Designing a minibinder against MoaC

The target was the bacterial cyclic pyranopterin monophosphate synthase MoaC.

Target sequence: MDHFHQFRPTPPSGSLGLDRSPSEVSARRALARGRVNMLPATTAAVAANTTAKGDVLATARVAGIQAAKQAASFIPMAHQVLVGNVFVNFTIADDHIDIEVSVDTVDRTGVEMEALSAVSVAALTIYDMCKSSDRTMTISDIALWEKSGGRSGAWRRSDLG

Starting 63-residue binder: KRIIYLSEDGRLSSPSDAPSDGNDEYIRLPDGTEIPLNQLFDNYRLESARDADGKPRIRLVKI

Folding the sequences together gives this model.
Amino acid sequence: MDHFHQFRPTPPSGSLGLDRSPSEVSARRALARGRVNMLPATTAAVAANTTAKGDVLATARVAGIQAAKQAASFIPMAHQVLVGNVFVNFTIADDHIDIEVSVDTVDRTGVEMEALSAVSVAALTIYDMCKSSDRTMTISDIALWEKSGGRSGAWRRSDLG
Amino acid sequence: KRIIYLSEDGRLSSPSDAPSDGNDEYIRLPDGTEIPLNQLFDNYRLESARDADGKPRIRLVKI
Repeated sequence: MDHFHQFRPTPPSGSLGLDRSPSEVSARRALARGRVNMLPATTAAVAANTTAKGDVLATARVAGIQAAKQAASFIPMAHQVLVGNVFVNFTIADDHIDIEVSVDTVDRTGVEMEALSAVSVAALTIYDMCKSSDRTMTISDIALWEKSGGRSGAWRRSDLG
Repeated sequence: KRIIYLSEDGRLSSPSDAPSDGNDEYIRLPDGTEIPLNQLFDNYRLESARDADGKPRIRLVKI
């Protein structure tokens, strides 16, 4: 029978153990963006609300909010987090629709995956509702743009070309 | 304030796409019930459904 010992009164020197500490509860926010590229006739139909399946952007907004709240169900390594407010904004351009999602929380983990999931599902919803009339669409540029709160502090993507 | 309407035939619509702060966003069900969007998914999930003609519908399914 092997003898064992478990006393570790102090972390080792040099390297710090700060990253091993549980994250504290704090206010946290994430901003994500994405794009659905489409024909100008398709963007015009979305803007005019003339698609056969109903209001594309209203449907995408609700789907994106649901996806933010369910992100941990679909992303195996994402932590469960209390999702606070989800803000979904769309910009309709001549040949694309831009999506921006902001998520906030008060929790021990950030909401980056929640914001990214909301953008992704909103984009898929736009794609699905327009696909019968536009077979050329692509989804592109899904990315995190800002985060704040937590140990790593604020971060913001540079949009240099 | 933004209200997203869920029609009896399972379609969502909104009279405005202006940015909002999320605190004044609601969904209105066909029976007239209004639920704040930030609370909707505490008790409901969206599901797609199809009618006999294959047309897509949305329904809210209580969790």

All structures here were computed, and every effect on binding is a prediction drawn from them rather than a measurement.

The first variant was I4W/D17I. Binder Ile4 grazed the target's Ala58, Arg61 and Val62, while binder Asp17 lay against target Leu57 and formed a salt bridge with Arg61. By the model's reckoning, this was a far weaker binder than the incumbent, the starting design. No reliable pose emerged. Isoleucine could not keep the salt bridge, and tryptophan may have been too bulky.

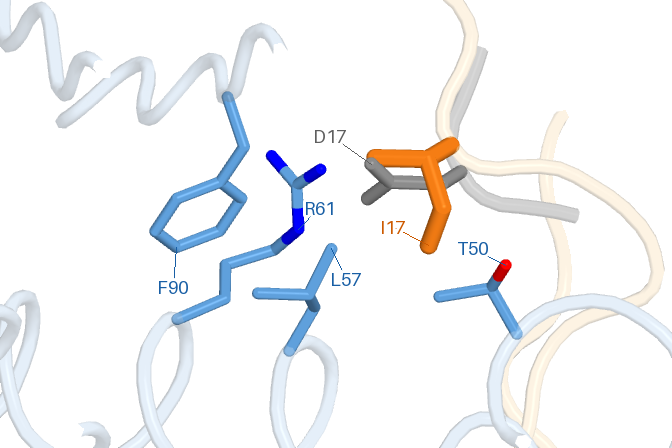
D17I is shown with the old side chain in gray, the new one in orange, and target Thr50, Leu57, Arg61 and Phe90 in blue. Here and below, any dashes link polar atoms that lie close in one sampled model; the text goes by what most predictions agree on, which may be fewer bonds.

In E25F/F41D/R45L, the binder's helical Phe41 had rested on target Val62, Ile65, Gln66 and Lys69. Binder Glu25 had brushed target Arg61 and Ile65, and binder Arg45 had brushed Gln66. The predicted outcome was a loss of affinity. The pose was uncertain, but a carboxylate plausibly suited the largely nonpolar surface under position 41 poorly.

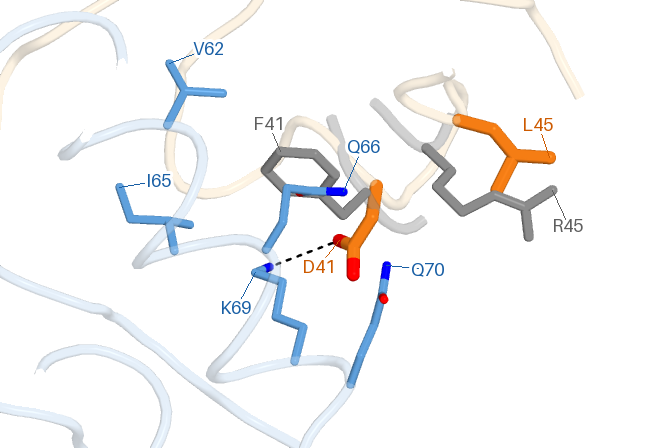
F41D and R45L are shown with target Val62, Ile65, Gln66, Lys69 and Gln70.

L12A/D21S changed the binder's Leu12, a strand residue contacting target Thr59 and Val62, and its Asp21, which skimmed target Phe87. The binder ended up with worse predicted binding and no dependable placement. Alanine probably left part of that helix face uncovered.

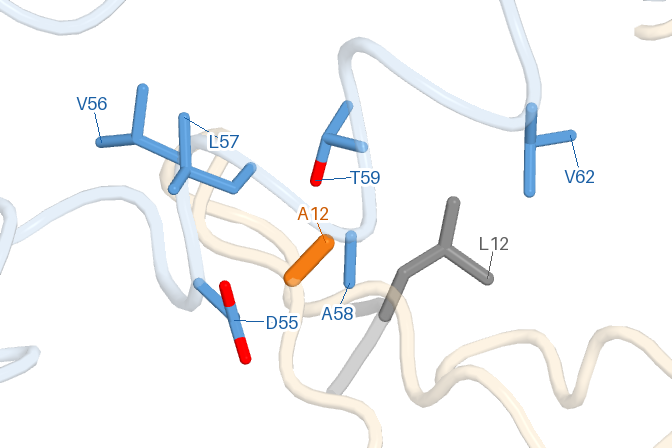
L12A, overlaid on the earlier pose, is shown with target Asp55, Leu57, Ala58, Thr59 and Val62.

D21E/N38S/P56T altered binder Asp21 again, along with Asn38, which made a backbone hydrogen bond to target Lys69, and Pro56, which leaned on target Lys53. In the model, these changes likely disfavored complex formation. Without a trustworthy pose, the cause remained unclear.

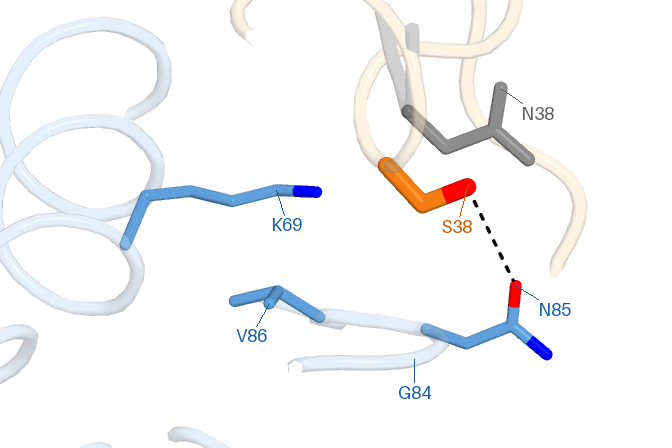
N38S is shown with target Lys69, Gly84, Asn85 and Val86.

N38S/L46V paired the same change beside target Lys69 with one at binder Leu46, which touched target Gln66 and made a backbone hydrogen bond to it. The pair was predicted to impair binding, and its pose was unresolved. Backbone bonds can survive substitution, so the shorter reach of either side chain was a possible cause.

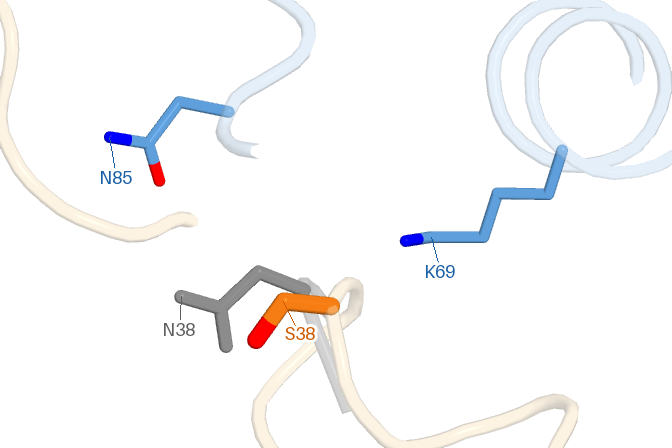
N38S is shown with target Lys69 and Asn85.

R11T/L12A/F41P replaced binder Arg11, which had no persistent target contact, and binder Leu12 and Phe41, which shared target Val62. The computed outcome was a greatly destabilized complex, with no credible pose. Two large hydrophobic side chains were gone, and proline may also have distorted the binder's helix.

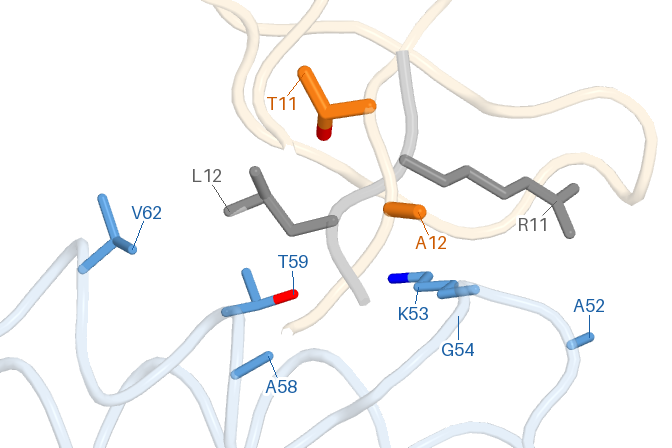
L12A and R11T, overlaid on the earlier pose, are shown with target Lys53, Ala58, Thr59 and Val62.

L12Y/R45K changed binder Leu12, over target Thr59 and Val62, and binder Arg45, at the fringe of target Gln66. The model made this a much weaker binder than the incumbent and could not place it reliably. Since lysine kept the charge at 45, an oversized ring at 12 seemed the likelier culprit.

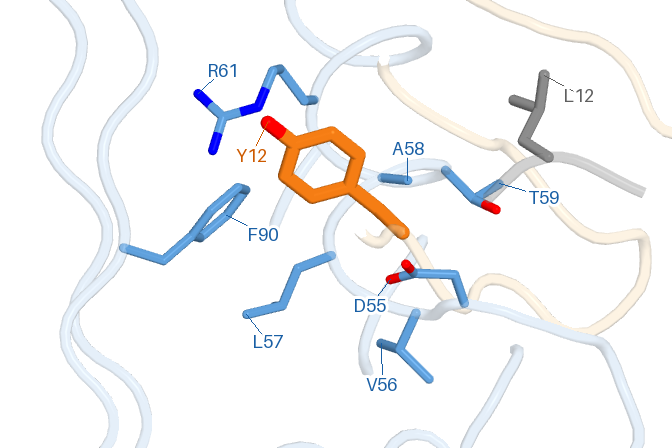
L12Y, overlaid on the earlier pose, is shown with target Asp55, Leu57, Ala58, Thr59 and Arg61.

In R2I/G22R/L46Y, binder Arg2 had pressed against the like-charged target Arg61, binder Gly22 had grazed target Phe87, and binder Leu46 had met target Gln66. The prediction was reduced affinity, with the pose in doubt. Any relief of repulsion may have been outweighed by added bulk at 22 or 46.

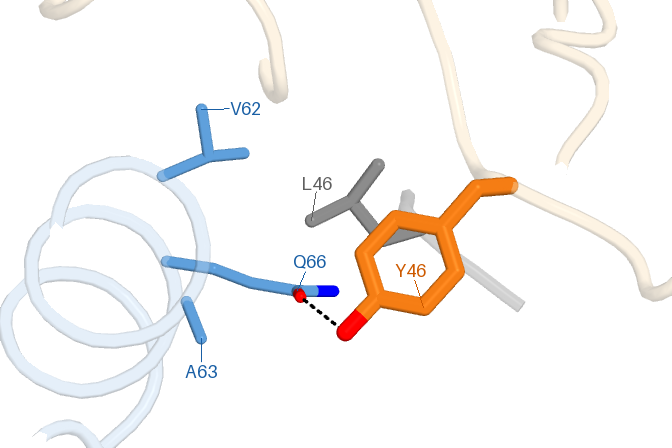
L46Y is shown with target Val62, Ala63 and Gln66.

R11E/F41P/L46V reversed the charge of the binder's noncontacting Arg11 and replaced its Phe41 and Leu46, both resting on target Gln66. Modelled binding ended up worse. No firm pose was found, though proline in the helix was again a reasonable suspect.

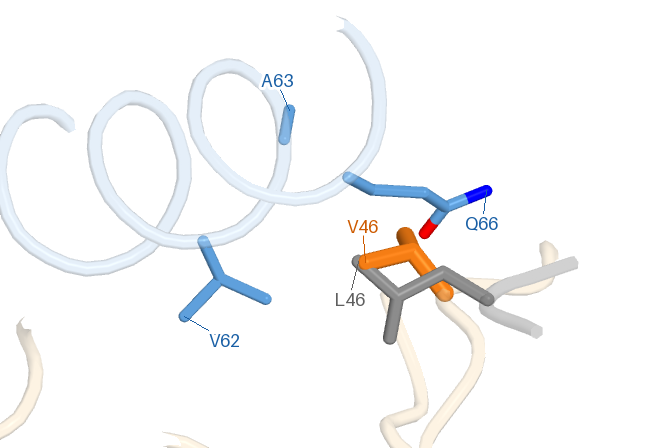
L46V is shown with target Val62, Ala63 and Gln66.

L12I/F41Y made conservative changes to the two binder residues covering target Val62. According to the model, they likely worked against complex formation. The pose was unsettled, but isoleucine's earlier branch point or tyrosine's hydroxyl may have fitted poorly.

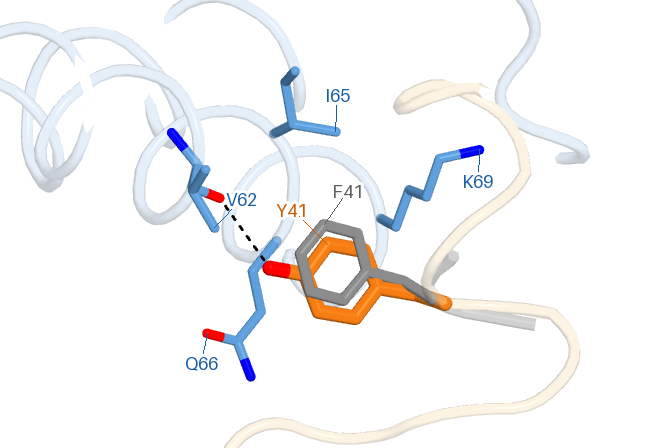
F41Y is shown with target Val62, Ile65, Gln66 and Lys69.

R2D/F41Y reversed the charge of binder Arg2, beside target Arg61, and again added a hydroxyl to binder Phe41, over target Ile65 and its neighbors. It was predicted to impair binding severely and gave no convincing pose. Offering Arg61 an opposite charge was not enough in this combination.

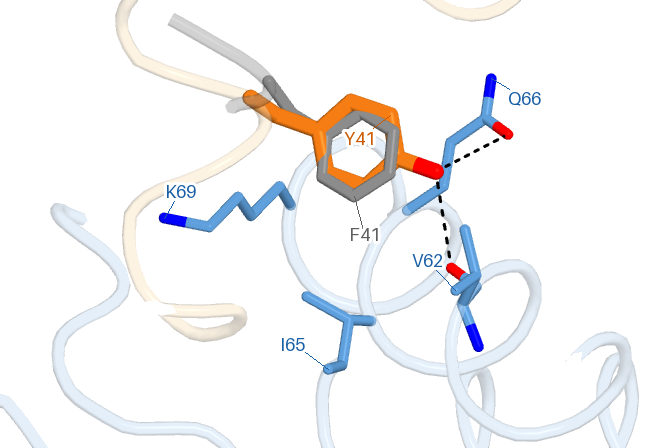
F41Y is shown beside target Val62, Ile65, Gln66 and Lys69.

E25Y/L37I changed binder Glu25, which only brushed target Arg61 and Ile65, and binder Leu37, which sat on Ile65. The computed outcome was a more stable complex, and this variant became the incumbent. Tyr25 lay against Arg61 and hydrogen-bonded to it, while Ile37 reached both Arg61 and Ile65. Binder Arg2 no longer pressed on Arg61, and binder Asp17 lost its salt bridge. Tyrosine offers arginine both a flat surface and a polar partner, which may explain the gain, although neither change was tested alone.

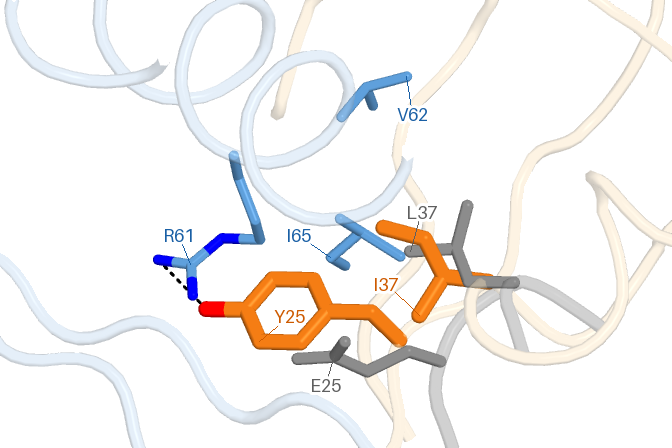
L37I and E25Y are shown with target Arg61, Val62 and Ile65.

L12I/F41L/L46V was built on that design. Binder Leu12 now covered target Ala58, Thr59 and Val62, with a backbone bond to Asp55. Binder Phe41 still spanned target Val62, Ile65, Gln66 and Lys69, and binder Leu46 still held Gln66. By the model's estimate, the variant was far weaker than the incumbent. Ile12 lost Val62, Leu41 lost Val62 and Ile65, and Val46 lost its hydrogen bond. Binder Asn38 gained contact with target Val86, but uncovering the hydrophobic patch probably mattered more.

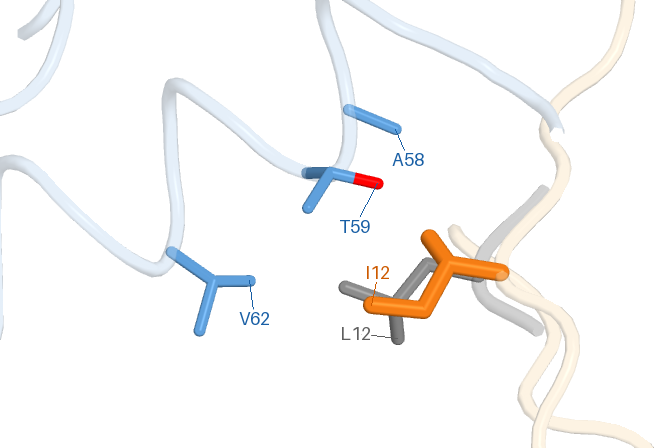
L12I is shown with target Ala58, Thr59 and Val62.

R11K/N23G/F41L changed binder Arg11 and Asn23, which skimmed target Lys53 and Asn89 respectively, and binder Phe41 on the target helix. The predicted outcome was a gain of affinity, making this the incumbent. Leu41 kept Ile65, Gln66 and Lys69, Lys11 made no lasting contact, and Gly23 grazed target Phe87. Binder Ile4 settled onto target Arg61 and Val62, and binder Asp21 gained a backbone hydrogen bond to Arg61. Binder Leu12 lost its contacts with target Asp55 and Ala58, and binder Ile37 lost Arg61. Glycine may have let the loop adjust. Because F41L appeared here too, the preceding loss probably involved L12I or L46V.

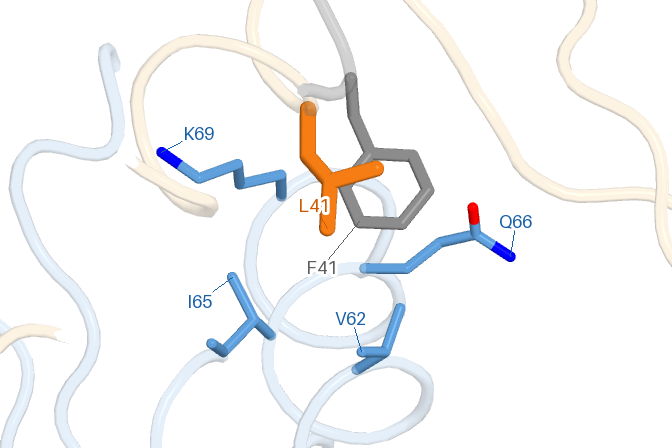
F41L is shown with target Val62, Ile65, Gln66 and Lys69.

In S13D/D21W/N38A, binder Ser13 had brushed target Asp55 and Ala58, and binder Asp21 had its backbone bond to target Arg61. Binder Asn38 had hydrogen-bonded to target Lys69 and the Val86 backbone, while touching Asn85. Predicted binding ended up much worse, with no secure pose. Alanine could not supply the amide's bonds, and the new aspartate may have repelled target Asp55.

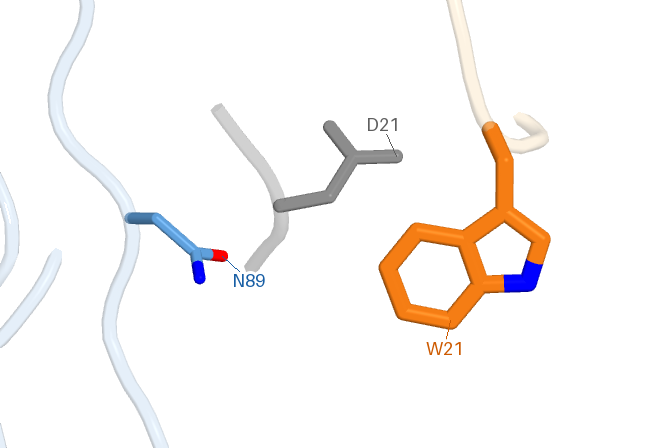
D21W, overlaid on the earlier pose, is shown with target Asn89.

L12A/L41V/L46M replaced three binder leucines: Leu12 on target Thr59 and Val62, Leu41 on Ile65, Gln66 and Lys69, and Leu46 on Val62 with a backbone bond to Gln66. The model suggested that this strongly disfavored complex formation. The placement was unreliable, but shortening two leucines presumably thinned the hydrophobic contact.

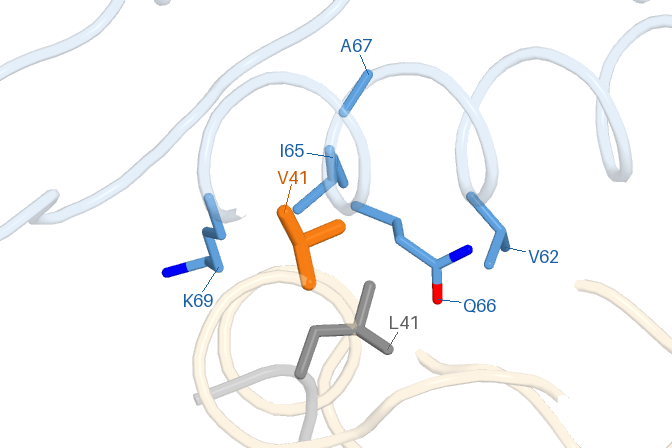
L41V, overlaid on the earlier pose, is shown with target Val62, Ile65, Gln66 and Lys69.

I4L/L41I/D42L changed binder Ile4, on target Ala58, Arg61 and Val62; binder Leu41, on target Ile65, Gln66 and Lys69; and binder Asp42, salt-bridged to Lys69. It was predicted to impair binding greatly. Leu4 kept only Ala58, Ile41 kept only Lys69, and Leu42 had no stable contact. Binder Leu12 regained Ala58, but binder Asn38 lost a hydrogen bond to Lys69 and binder Asp24 left target Phe87. Side-chain shape and the lost charge pair probably both mattered.

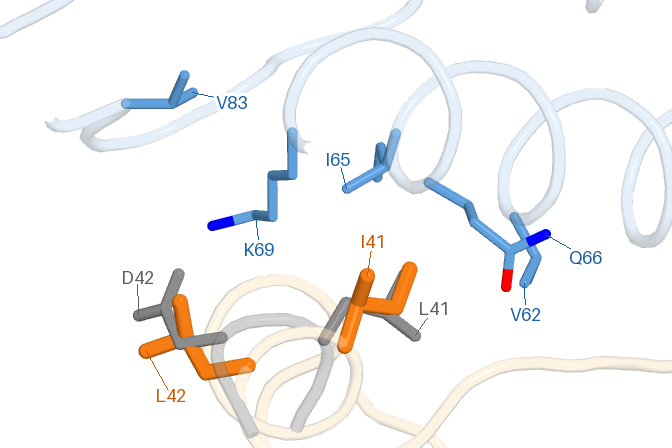
L41I and D42L are shown with target Val62, Ile65, Gln66, Lys69 and Val83.

N38E/L41M changed binder Asn38, bonded to target Lys69 and Val86, and binder Leu41, lying on target Ile65, Gln66 and Lys69. The computed outcome was a sharply destabilized complex without a dependable pose. Glutamate might attract Lys69, but it is longer than asparagine and cannot donate a side-chain hydrogen bond, which may have disrupted that network.

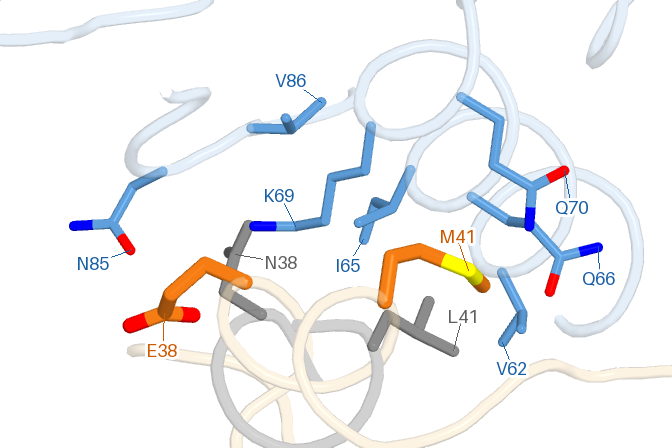
N38E and L41M, overlaid on the earlier pose, are shown with target Ile65, Gln66, Lys69, Asn85 and Val86.

The best design carried R11K/N23G/E25Y/L37I/F41L. It had a confidently modelled interface and was predicted to bind far better than the start.

Final sequence: KRIIYLSEDGKLSSPSDAPSDGGDYYIRLPDGTEIPINQLLDNYRLESARDADGKPRIRLVKI

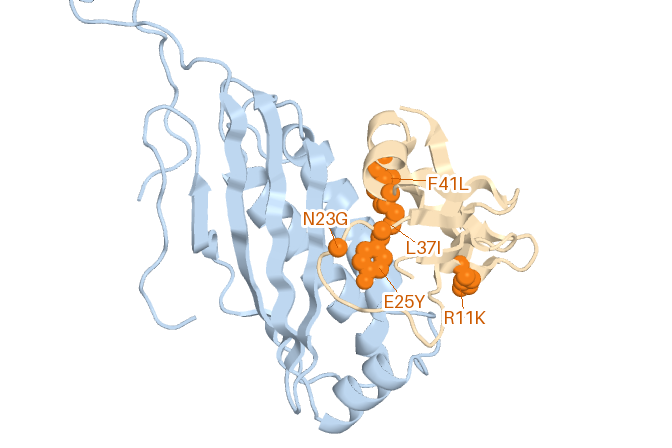
The final complex is shown with the target in pale blue, the binder in pale orange, and side chains differing from the start as orange spheres.

The predictions favored nonpolar cover along the target helix from Ala58 to Lys69, especially over Val62 and Ile65. The binder supplied it with Ile4, Leu12, Ile37, Leu41 and Leu46. Around that patch, they favored binder Tyr25 against target Arg61, Asp42 opposite target Lys69, and Asn38 linking Lys69 to the target's Val86 backbone. Binder Ser14 hydrogen-bonded to target Asp55, and the loop from Ser20 to Asp24, including Gly23, met target Arg61, Phe87, Asn89 and Phe90, largely through backbone hydrogen bonds.

The predictions argued against replacing binder Ile4, Leu12, Asn38, Asp42 or Leu46, even with similar residues, and against charge, proline, tyrosine, methionine or β-branching at position 41. Since every variant combined changes, these were associations rather than isolated effects.